A nanobody against the helical face of a bacteriocin immunity protein

The surface that our binder covered was built mostly from helices, with a short stretch of loop at one edge. It offered leucine, alanine and phenylalanine side chains, with polar and acidic residues among and around them. It belonged to a bacteriocin immunity protein from Candidatus Pacearchaeota archaeon, and the binder was a nanobody of 116 residues.

The target sequence, possibly one domain of the full protein, was: MAKNDYEKKTAKEMLNLVEQYIKSQDKKPFAEKLNKLSNDVYYKNQSRVSQKMIDLSLAIHSFTQACLSGGRFQDLEEFVPDLKEIIGG

The starting nanobody was: EVQLVESGGGLVQAGGSLRLSCAASGSTFSNYPVGWYRQAPGKQRVVVASISPDGNTYYSNSVKGRFTISRDNAKNTVYLQMNSLKPEDTAVYYCWLLDESDTFYWGQGTQVTVSS

This is the structural model for those sequences.
């Protein structure tokens, strides 16, 4: 199904970016990619995803926006279980 | 310019409850996503909860079932009700707002200390 395929594909891409963020010394490029992808889901693609994915995308976008605005953060790991649930479910 | 002021922090015994408030000035709150981050001593800032303009919520796994975010748009205020507090919840709690221009604001934070 196109809607379910888009959601799972996008969640897989987000998870890959989170994993690269965690492993990398230079975290900024992965935070930027996550910020853009989550922004696109939340603002442009809500009809293609579940409410859970909408809410998760807002949280990911806000957290990465905080990082890019000069805030210190880590623990994008907090998003991993929710991303895996969307992928598996 | 948006200004955010957190309050309601303090010292509490494990198992207890606190309610944090965050008041916004300089703009209306009602159409923007808002939420909470926390930062424990020596650690980086981590997500706690968010609430969309439509009232939909997200919680980190570490607080699900224990914390509740809500908003009162008439008072330009967001709340975090924290129940069943644990020593691991000890942190400075920051509220944040993301406006229509994608500008991120956060306050100076309020300290929560949970003793065992």
């Amino acid at each position: 199904m196109a809607k379910n395929d888009y959601e799972k594909k996008t969640a897989k891409e987000m998870l890959n970016l989170v994993e690269q963020y965690i492993k990398s010394q230079d975290k900024k490029p992965f935070a930027e990619k996550l910020n853009k992808l989550s922004n696109d889901v939340y603002y442009k693609n809500q009809s293609r995803v579940s409410q859970k994915m909408i809410d998760l995308s807002l949280a990911i976008h806000s957290f990465t926006q905080a990082c890019l605005s000069g805030g210190r953060f880590q623990d994008l790991e907090e998003f991993v279980p929710d991303l895996k649930e969307i992928i598996g479910g | 310019e948006v200004q955010l002021v957190e309050s309601g922090g303090g010292l509490v015994q494990a198992g207890g409850s606190l309610r944090l408030s965050c008041a916004a000035s300089g703009s209306t709150f009602s159409n923007y996503p808002v939420g909470w981050y926390r930062q424990a001593p020596g650690k980086q800032r981590v997500v706690v909860a968010s609430i969309s303009p439509d009232g939909n919520t997200y919680y980190s796994n570490s607080v699900k079932g224990r914390f509740t975010i809500s908003r009162d748009n008439a008072k330009n205020t967001v709340y975090l009700q924290m129940n069943s507090l644990k020593p691991e919840d000890t942190a400075v709690y920051y509220c944040w707002l993301l406006d229509e221009s994608d500008t991120f604001y956060w306050g100076q934070g309020t300290q929560v200390t949970v003793s065992s």

Every structure and outcome here came from a model's prediction of the interface, and none from a measurement. I number residues sequentially along each chain, without an antibody numbering scheme. In each round, a script made a mutation in the best design so far, which I call the template.

Round one was Y58S, in CDR2. The binder's Tyr58 lay against the target's Leu56, Ala59 and Phe79 and formed a hydrogen bond with its Asp82. The predicted interface after Y58S was plausibly far less stable. The model could no longer place the nanobody reliably, probably because serine was too short to cover that hydrophobic patch or reach the aspartate.

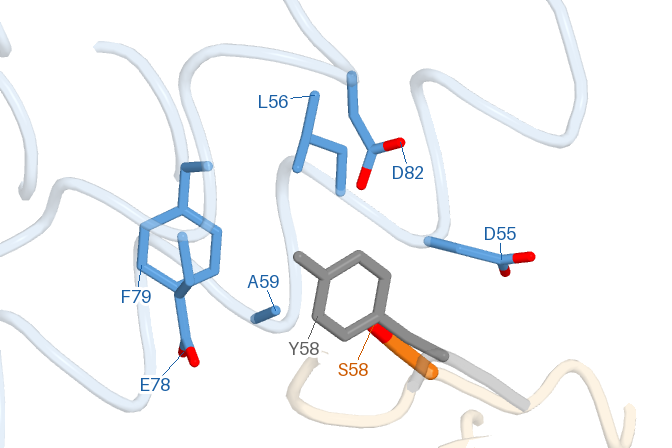
Y58S is shown with the old side chain in gray, the new one in orange and target residues, including Leu56, Ala59, Phe79 and Asp82, in blue. Each close-up shows one of several predicted models, with close polar atoms joined by dashes; the discussion ignores those that don't recur across predictions.

Round two, Y58M, replaced the same tyrosine on the same patch. Given methionine, the binder was expected to bind much worse, and no trustworthy pose emerged. Hydrophobic character alone was apparently insufficient, since a flexible chain supplied neither a flat ring nor a hydroxyl.

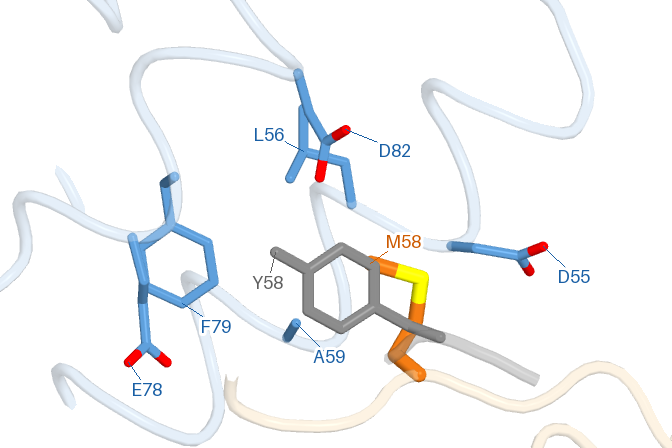
Y58M is shown with the target's Leu56, Ala59, Phe79 and Asp82.

Round three moved to CDR3 with L98T, where the binder's Leu98 rested against the target's Gln65. Taken on its own, the mutation appeared to strongly disfavor predicted binding. The placement of the nanobody became uncertain. Threonine, shorter, more polar and branched next to the backbone, may have failed to fill the leucine's space or support the loop.

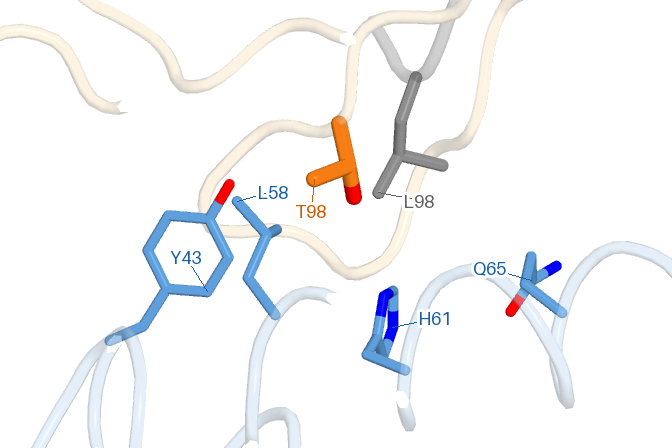
L98T is shown with the target's Tyr43, Leu58, His61 and Gln65.

Round four was F104M, at a CDR3 phenylalanine that touched the target's Ala66. The modelled interface after this mutation was plausibly more stable, and the variant became the template. Met104 kept that contact and also reached the target's Ser62. Elsewhere, the binder's Trp106 met the target's Ala66 and its Tyr58 leaned on Asp82, while its Val47 left the target's Phe63. A flexible side chain may have settled against the helix more easily than a rigid ring.

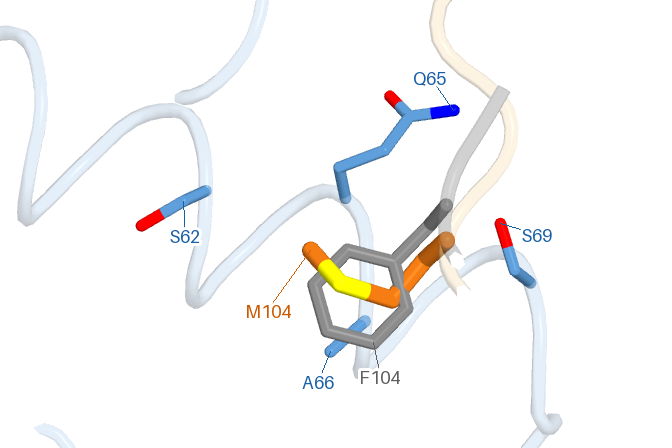
F104M is shown with the target's Ser62, Gln65, Ala66 and Ser69.

Round five was S50I, at a CDR2 serine that only grazed the target's Ala59. With isoleucine there, the binder was predicted to bind worse. Ile50 did press against the target's Leu58 and Ala59, but the binder's Tyr37 lost its hydrogen bond to the backbone of the target's Ser62, and framework contacts with the target's Gln74 and Glu78 disappeared. The branched side chain seemed to buy local packing at the expense of the wider fit.

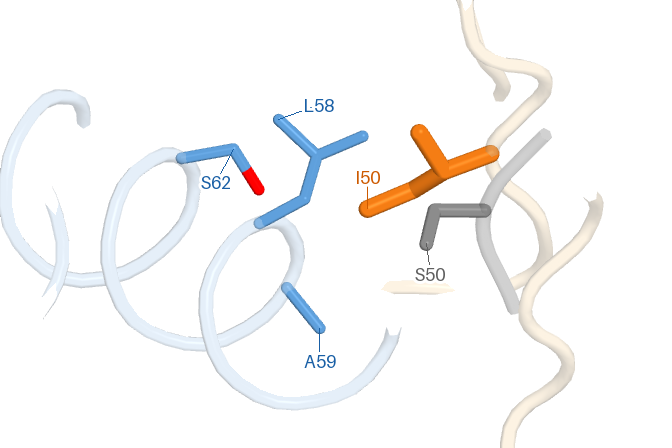
S50I is shown with the target's Leu58, Ala59 and Ser62.

Round six was N56K, also in CDR2, where Asn56 brushed the target's Gln51 and Asp55. By itself, this mutation appeared to weigh heavily against computed binding. No reliable pose remained, so contacts could not explain the result. A lysine near an aspartate might have promised a salt bridge, but there was perhaps too little room for so long a side chain.

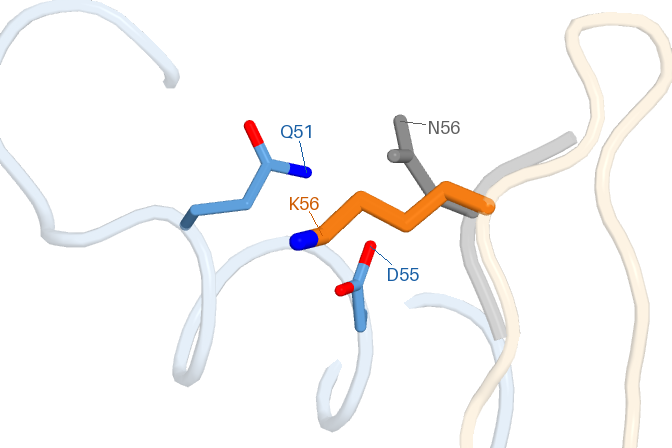
N56K, laid onto the earlier design's pose, is shown with the target's Gln51 and Asp55.

Round seven, S50N, returned to the binder's Ser50 and its faint contact with the target's Ala59. The predicted interface was plausibly more stable, and S50N joined F104M in the template. Asn50 sat against Ala59, and the binder's Val47 regained the target's Phe63, although its Asn61 parted from the target's Pro81. A modest, polar extension probably filled a gap without the disturbance that isoleucine had brought.

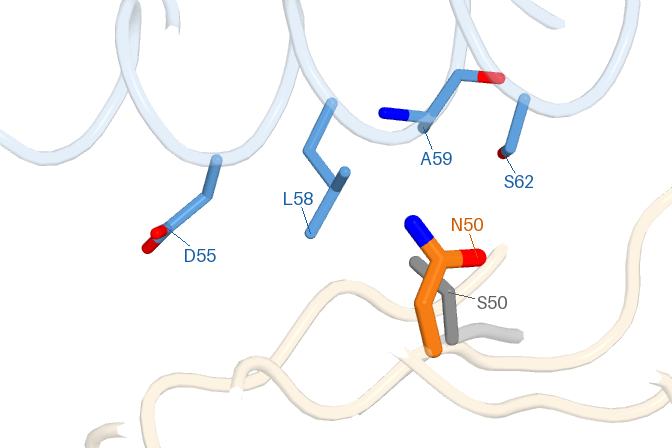
S50N is shown with the target's Asp55, Leu58, Ala59 and Ser62.

Round eight was L98W. In this template, the binder's Leu98 lay against the target's Ser62. Given tryptophan, the binder was expected to bind worse. Trp98 reached the target's Asn39, Tyr42, Tyr43, Leu58 and His61, with hydrogen bonds to Tyr43 and His61. However, the whole pose shifted, and the framework lost Tyr37's grip on the target's Phe63 and Gln44's hydrogen bond to the backbone of the target's Asp75. The large ring apparently made its contacts by pulling the nanobody out of position.

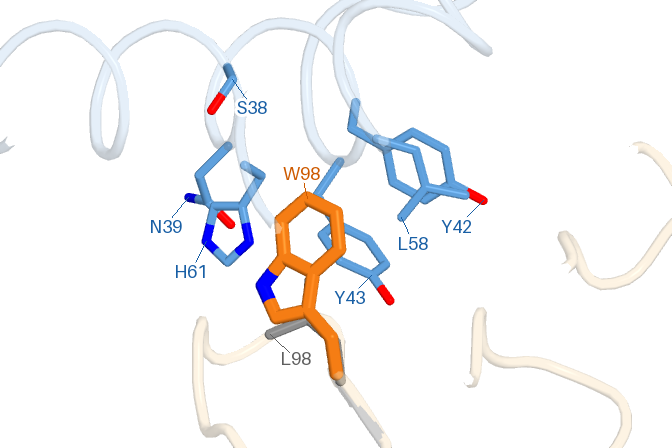
L98W, with the old binder laid onto the new pose, is shown with the target's Asn39, Tyr42, Tyr43, Leu58 and His61.

Round nine was Y58H, at the tyrosine that still covered the target's Leu56, Ala59 and Phe79 and bonded to its Asp82. On its own, the mutation appeared to sharply disfavor modelled binding. The model found no convincing placement. Histidine offered a ring, but probably one too small and polar for this patch.

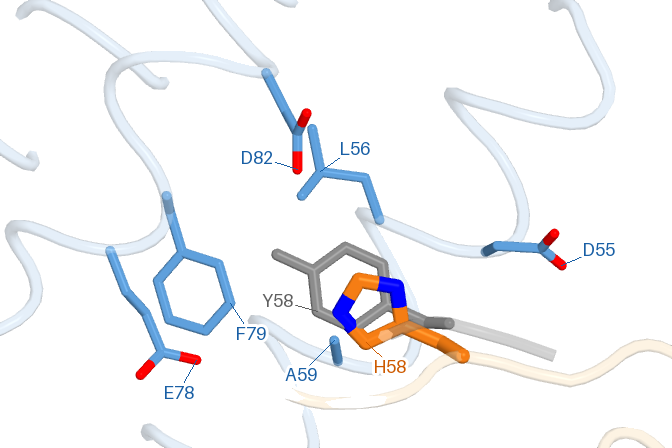
Y58H is shown with the target's Leu56, Ala59, Phe79 and Asp82.

Round ten was N56S, at the asparagine that skimmed the target's Gln51 and Asp55. The computed interface afterward was plausibly more stable, and the template became F104M+S50N+N56S. Ser56 formed hydrogen bonds with both of those residues. The binder's Tyr37 and Ser52 also gained hydrogen bonds to the target's Ser62 and Tyr42, respectively, and its Asn50 reached the target's Leu58. The smaller side chain may have let CDR2 settle closer, though this round could not separate size from hydrogen bonding.

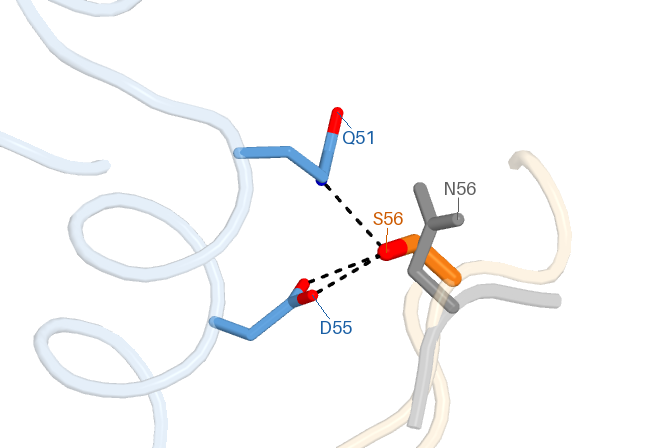
N56S is shown with the target's Gln51 and Asp55.

Round eleven applied L98W to the updated template, whose Leu98 still touched the target's Ser62. With this mutation, the binder was predicted to bind far worse. Trp98 made the same contacts as in round eight, the pose moved again, and the binder's Tyr37 lost hydrogen bonds to the target's Ser62 and Phe63. The repeat suggested that a well-connected side chain could not repay the cost of displacing the framework.

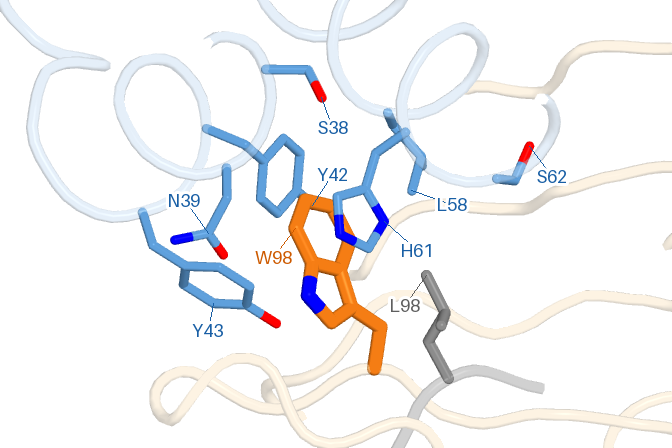
L98W is shown with the target's Asn39, Tyr42, Tyr43, Leu58, His61 and Ser62.

Round twelve, N50S, restored the original serine where the binder's Asn50 lay against the target's Leu58 and Ala59. Taken alone, the reversal appeared to strongly disfavor predicted binding. Serine hardly reached either residue, and the binder's Val47 and Ser52 lost touch with the target's Glu78 and Tyr42, respectively. This supported the idea that asparagine filled a space that serine left open.

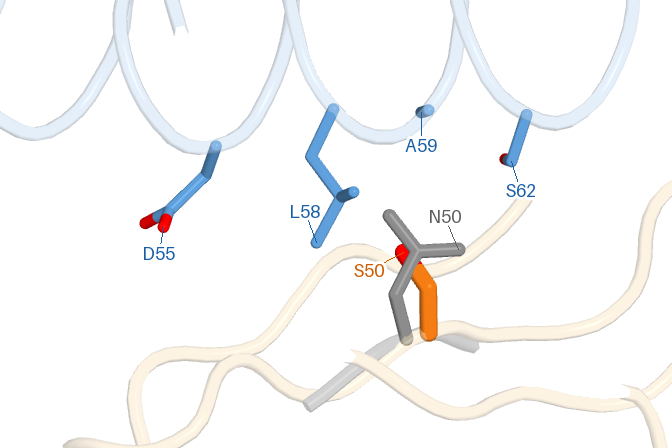
N50S is shown with the target's Asp55, Leu58, Ala59 and Ser62.

Round thirteen was D102F, in CDR3. The binder's Asp102 formed a hydrogen bond with the target's His61 and, through its own backbone, with the target's Gln65. The modelled interface after D102F was plausibly far less stable. No dependable pose was found. Phenylalanine could not replace the side-chain hydrogen bond, and its bulk may also have crowded this polar corner.

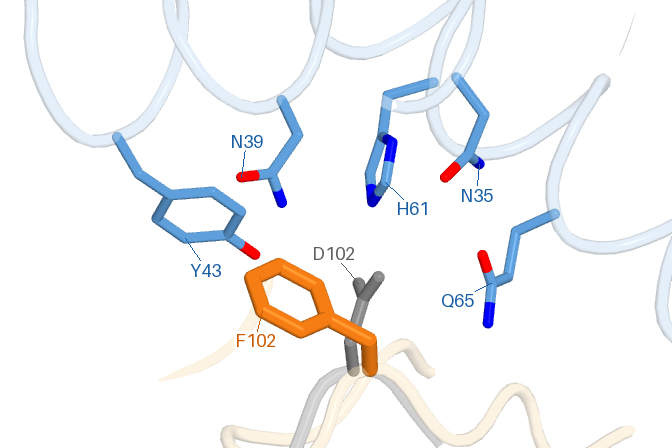
D102F, laid onto the earlier design's pose, is shown with the target's Asn35, Asn39, Tyr43, His61 and Gln65.

Round fourteen was D54N, at a CDR2 aspartate with no consistent contact with the target. Given asparagine, the binder was expected to bind about as before, so the template stayed. Asn54 just grazed the target's Gln51, while the binder's Gln44 and Trp96 picked up packing against the target's Asp75 and Leu58. The charge at this fringe position seemed to matter little.

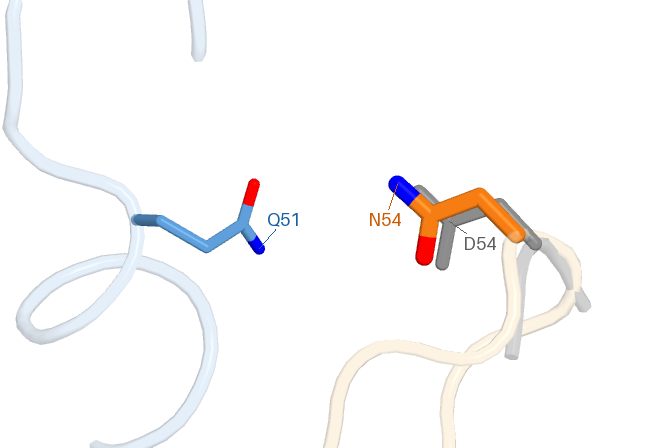
D54N is shown with the target's Gln51.

Round fifteen was S56G, at the serine whose hydrogen bonds reached the target's Gln51 and Asp55. In isolation, the mutation appeared roughly neutral for predicted binding, and the template kept serine. Glycine scarcely met those residues, and the other contacts gained in round ten vanished too, although the binder's Tyr58 added packing against the target's Asp82. I took this to mean that serine's advantage over asparagine probably owed more to its small size than to its hydrogen bonds.

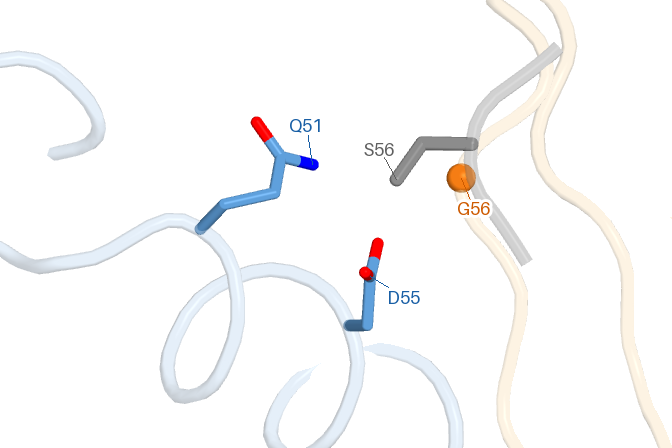
S56G is shown with the target's Gln51 and Asp55.

Round sixteen was Y58E. The binder's Tyr58 now touched the target's Asp55 as well as Leu56, Ala59 and Phe79, and still bonded to Asp82. The computed interface with glutamate was plausibly much less stable. The nanobody had no clear placement, likely because the ring was gone and a negative charge faced a hydrophobic patch bordered by acids.

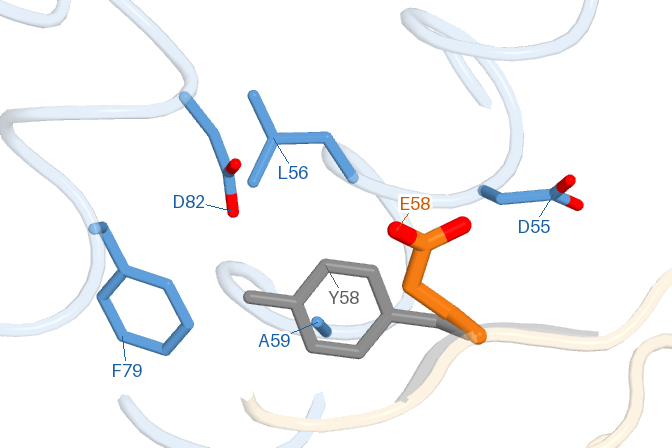
Y58E, laid onto the earlier design's pose, is shown with the target's Asp55, Leu56, Ala59, Phe79 and Asp82.

Round seventeen was N50H, at the asparagine resting on the target's Leu58 and Ala59. Given histidine, the binder was predicted to bind much worse. His50 kept those contacts and added the target's Asp55, including a hydrogen bond to its backbone, but the binder's Val47 came away from the target's Glu78 and Phe79. As with isoleucine, extra bulk here seemed to lever the framework off the target.

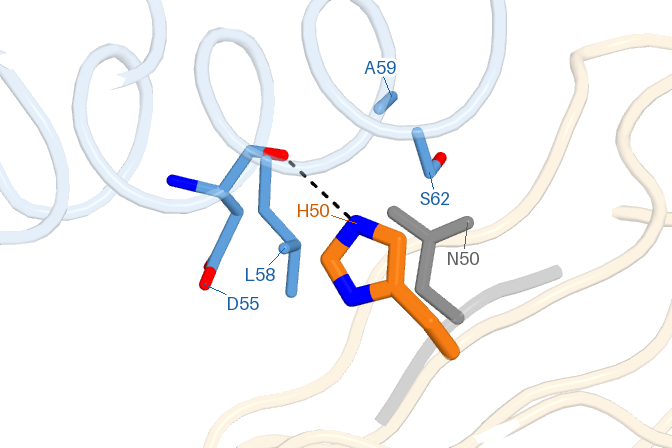
N50H is shown with the target's Asp55, Leu58, Ala59 and Ser62.

Round eighteen was D102G, at the aspartate bonded to the target's His61 and Gln65. Taken on its own, it appeared to greatly disfavor computed binding. Gly102 retained the backbone hydrogen bond to Gln65, but the link to His61 was gone. Together with D102F, this pointed to a need for the aspartate side chain, although glycine may also have loosened the loop.

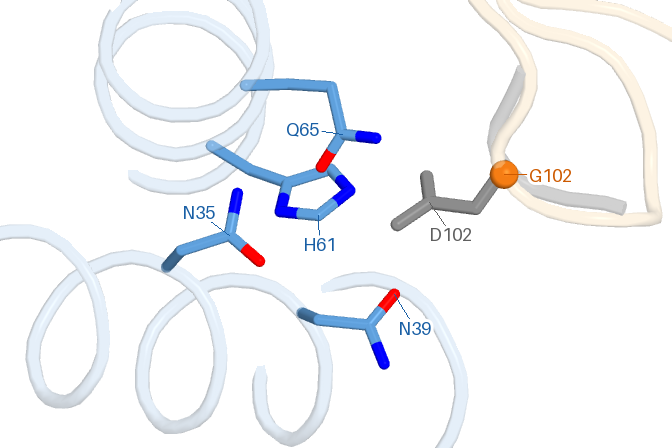
D102G is shown with the target's Asn35, Asn39, His61 and Gln65.

Round nineteen was Y58F, at the tyrosine whose ring covered the target's Asp55, Leu56, Ala59 and Phe79 and whose hydroxyl met its Asp82. The predicted interface was plausibly less stable, though the loss was milder than with the other replacements here. Phe58 kept the ring's contacts but lacked the hydrogen bond, and new packing by the binder's Ser56 and Trp96 did not compensate. The ring therefore seemed to hold the pose, with the hydroxyl adding a contribution of its own.

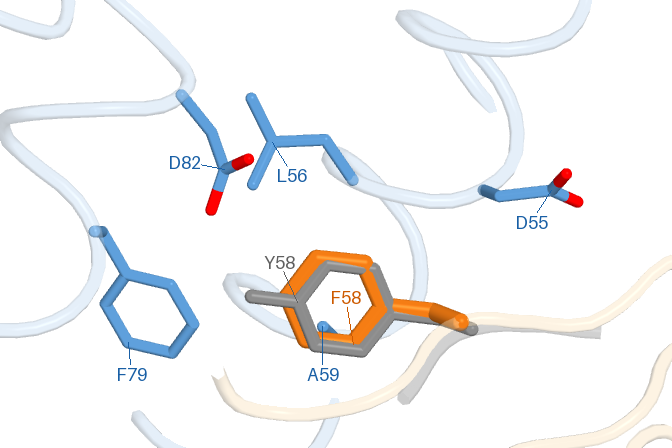
Y58F is shown with the target's Asp55, Leu56, Ala59, Phe79 and Asp82.

The best design overall was F104M+S50N+N56S. Its interface was modelled with confidence, and it was predicted to bind far better than the starting nanobody.

Its sequence was: EVQLVESGGGLVQAGGSLRLSCAASGSTFSNYPVGWYRQAPGKQRVVVANISPDGSTYYSNSVKGRFTISRDNAKNTVYLQMNSLKPEDTAVYYCWLLDESDTMYWGQGTQVTVSS

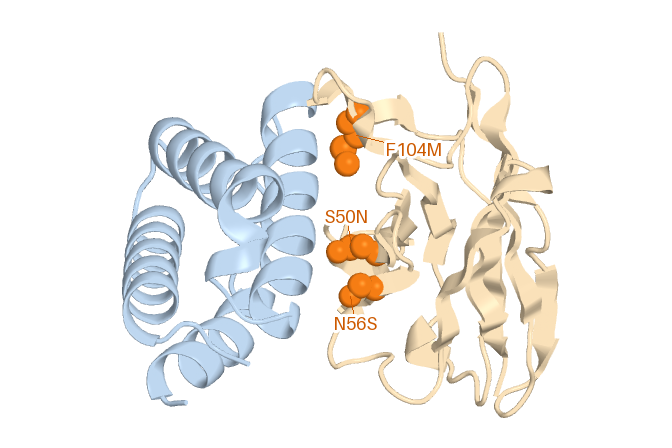
The whole final complex is shown with the target in pale blue, the binder in pale orange and the side chains that differ from the start as orange spheres.

So what did this target want from a binder? The predictions favored tyrosine at binder position 58, with its ring on the target's Leu56, Ala59 and Phe79 and its hydroxyl on Asp82, and aspartate at binder position 102, facing the target's His61. Around those anchors, they favored closely sized side chains on the binder: asparagine at 50, a small serine or glycine at 56, leucine at 98 and a flexible methionine at 104. Position 54 accepted either aspartate or asparagine. The framework's Tyr37, Gln44 and Val47 also carried part of the modelled interface, although no mutation tested them directly.

The predictions argued against replacing either anchor, putting lysine at 56, or shrinking the side chains at 50 and 98. They also argued against isoleucine or histidine at 50 and tryptophan at 98, each of which gained contacts of its own while the framework lost some of its hold on the target.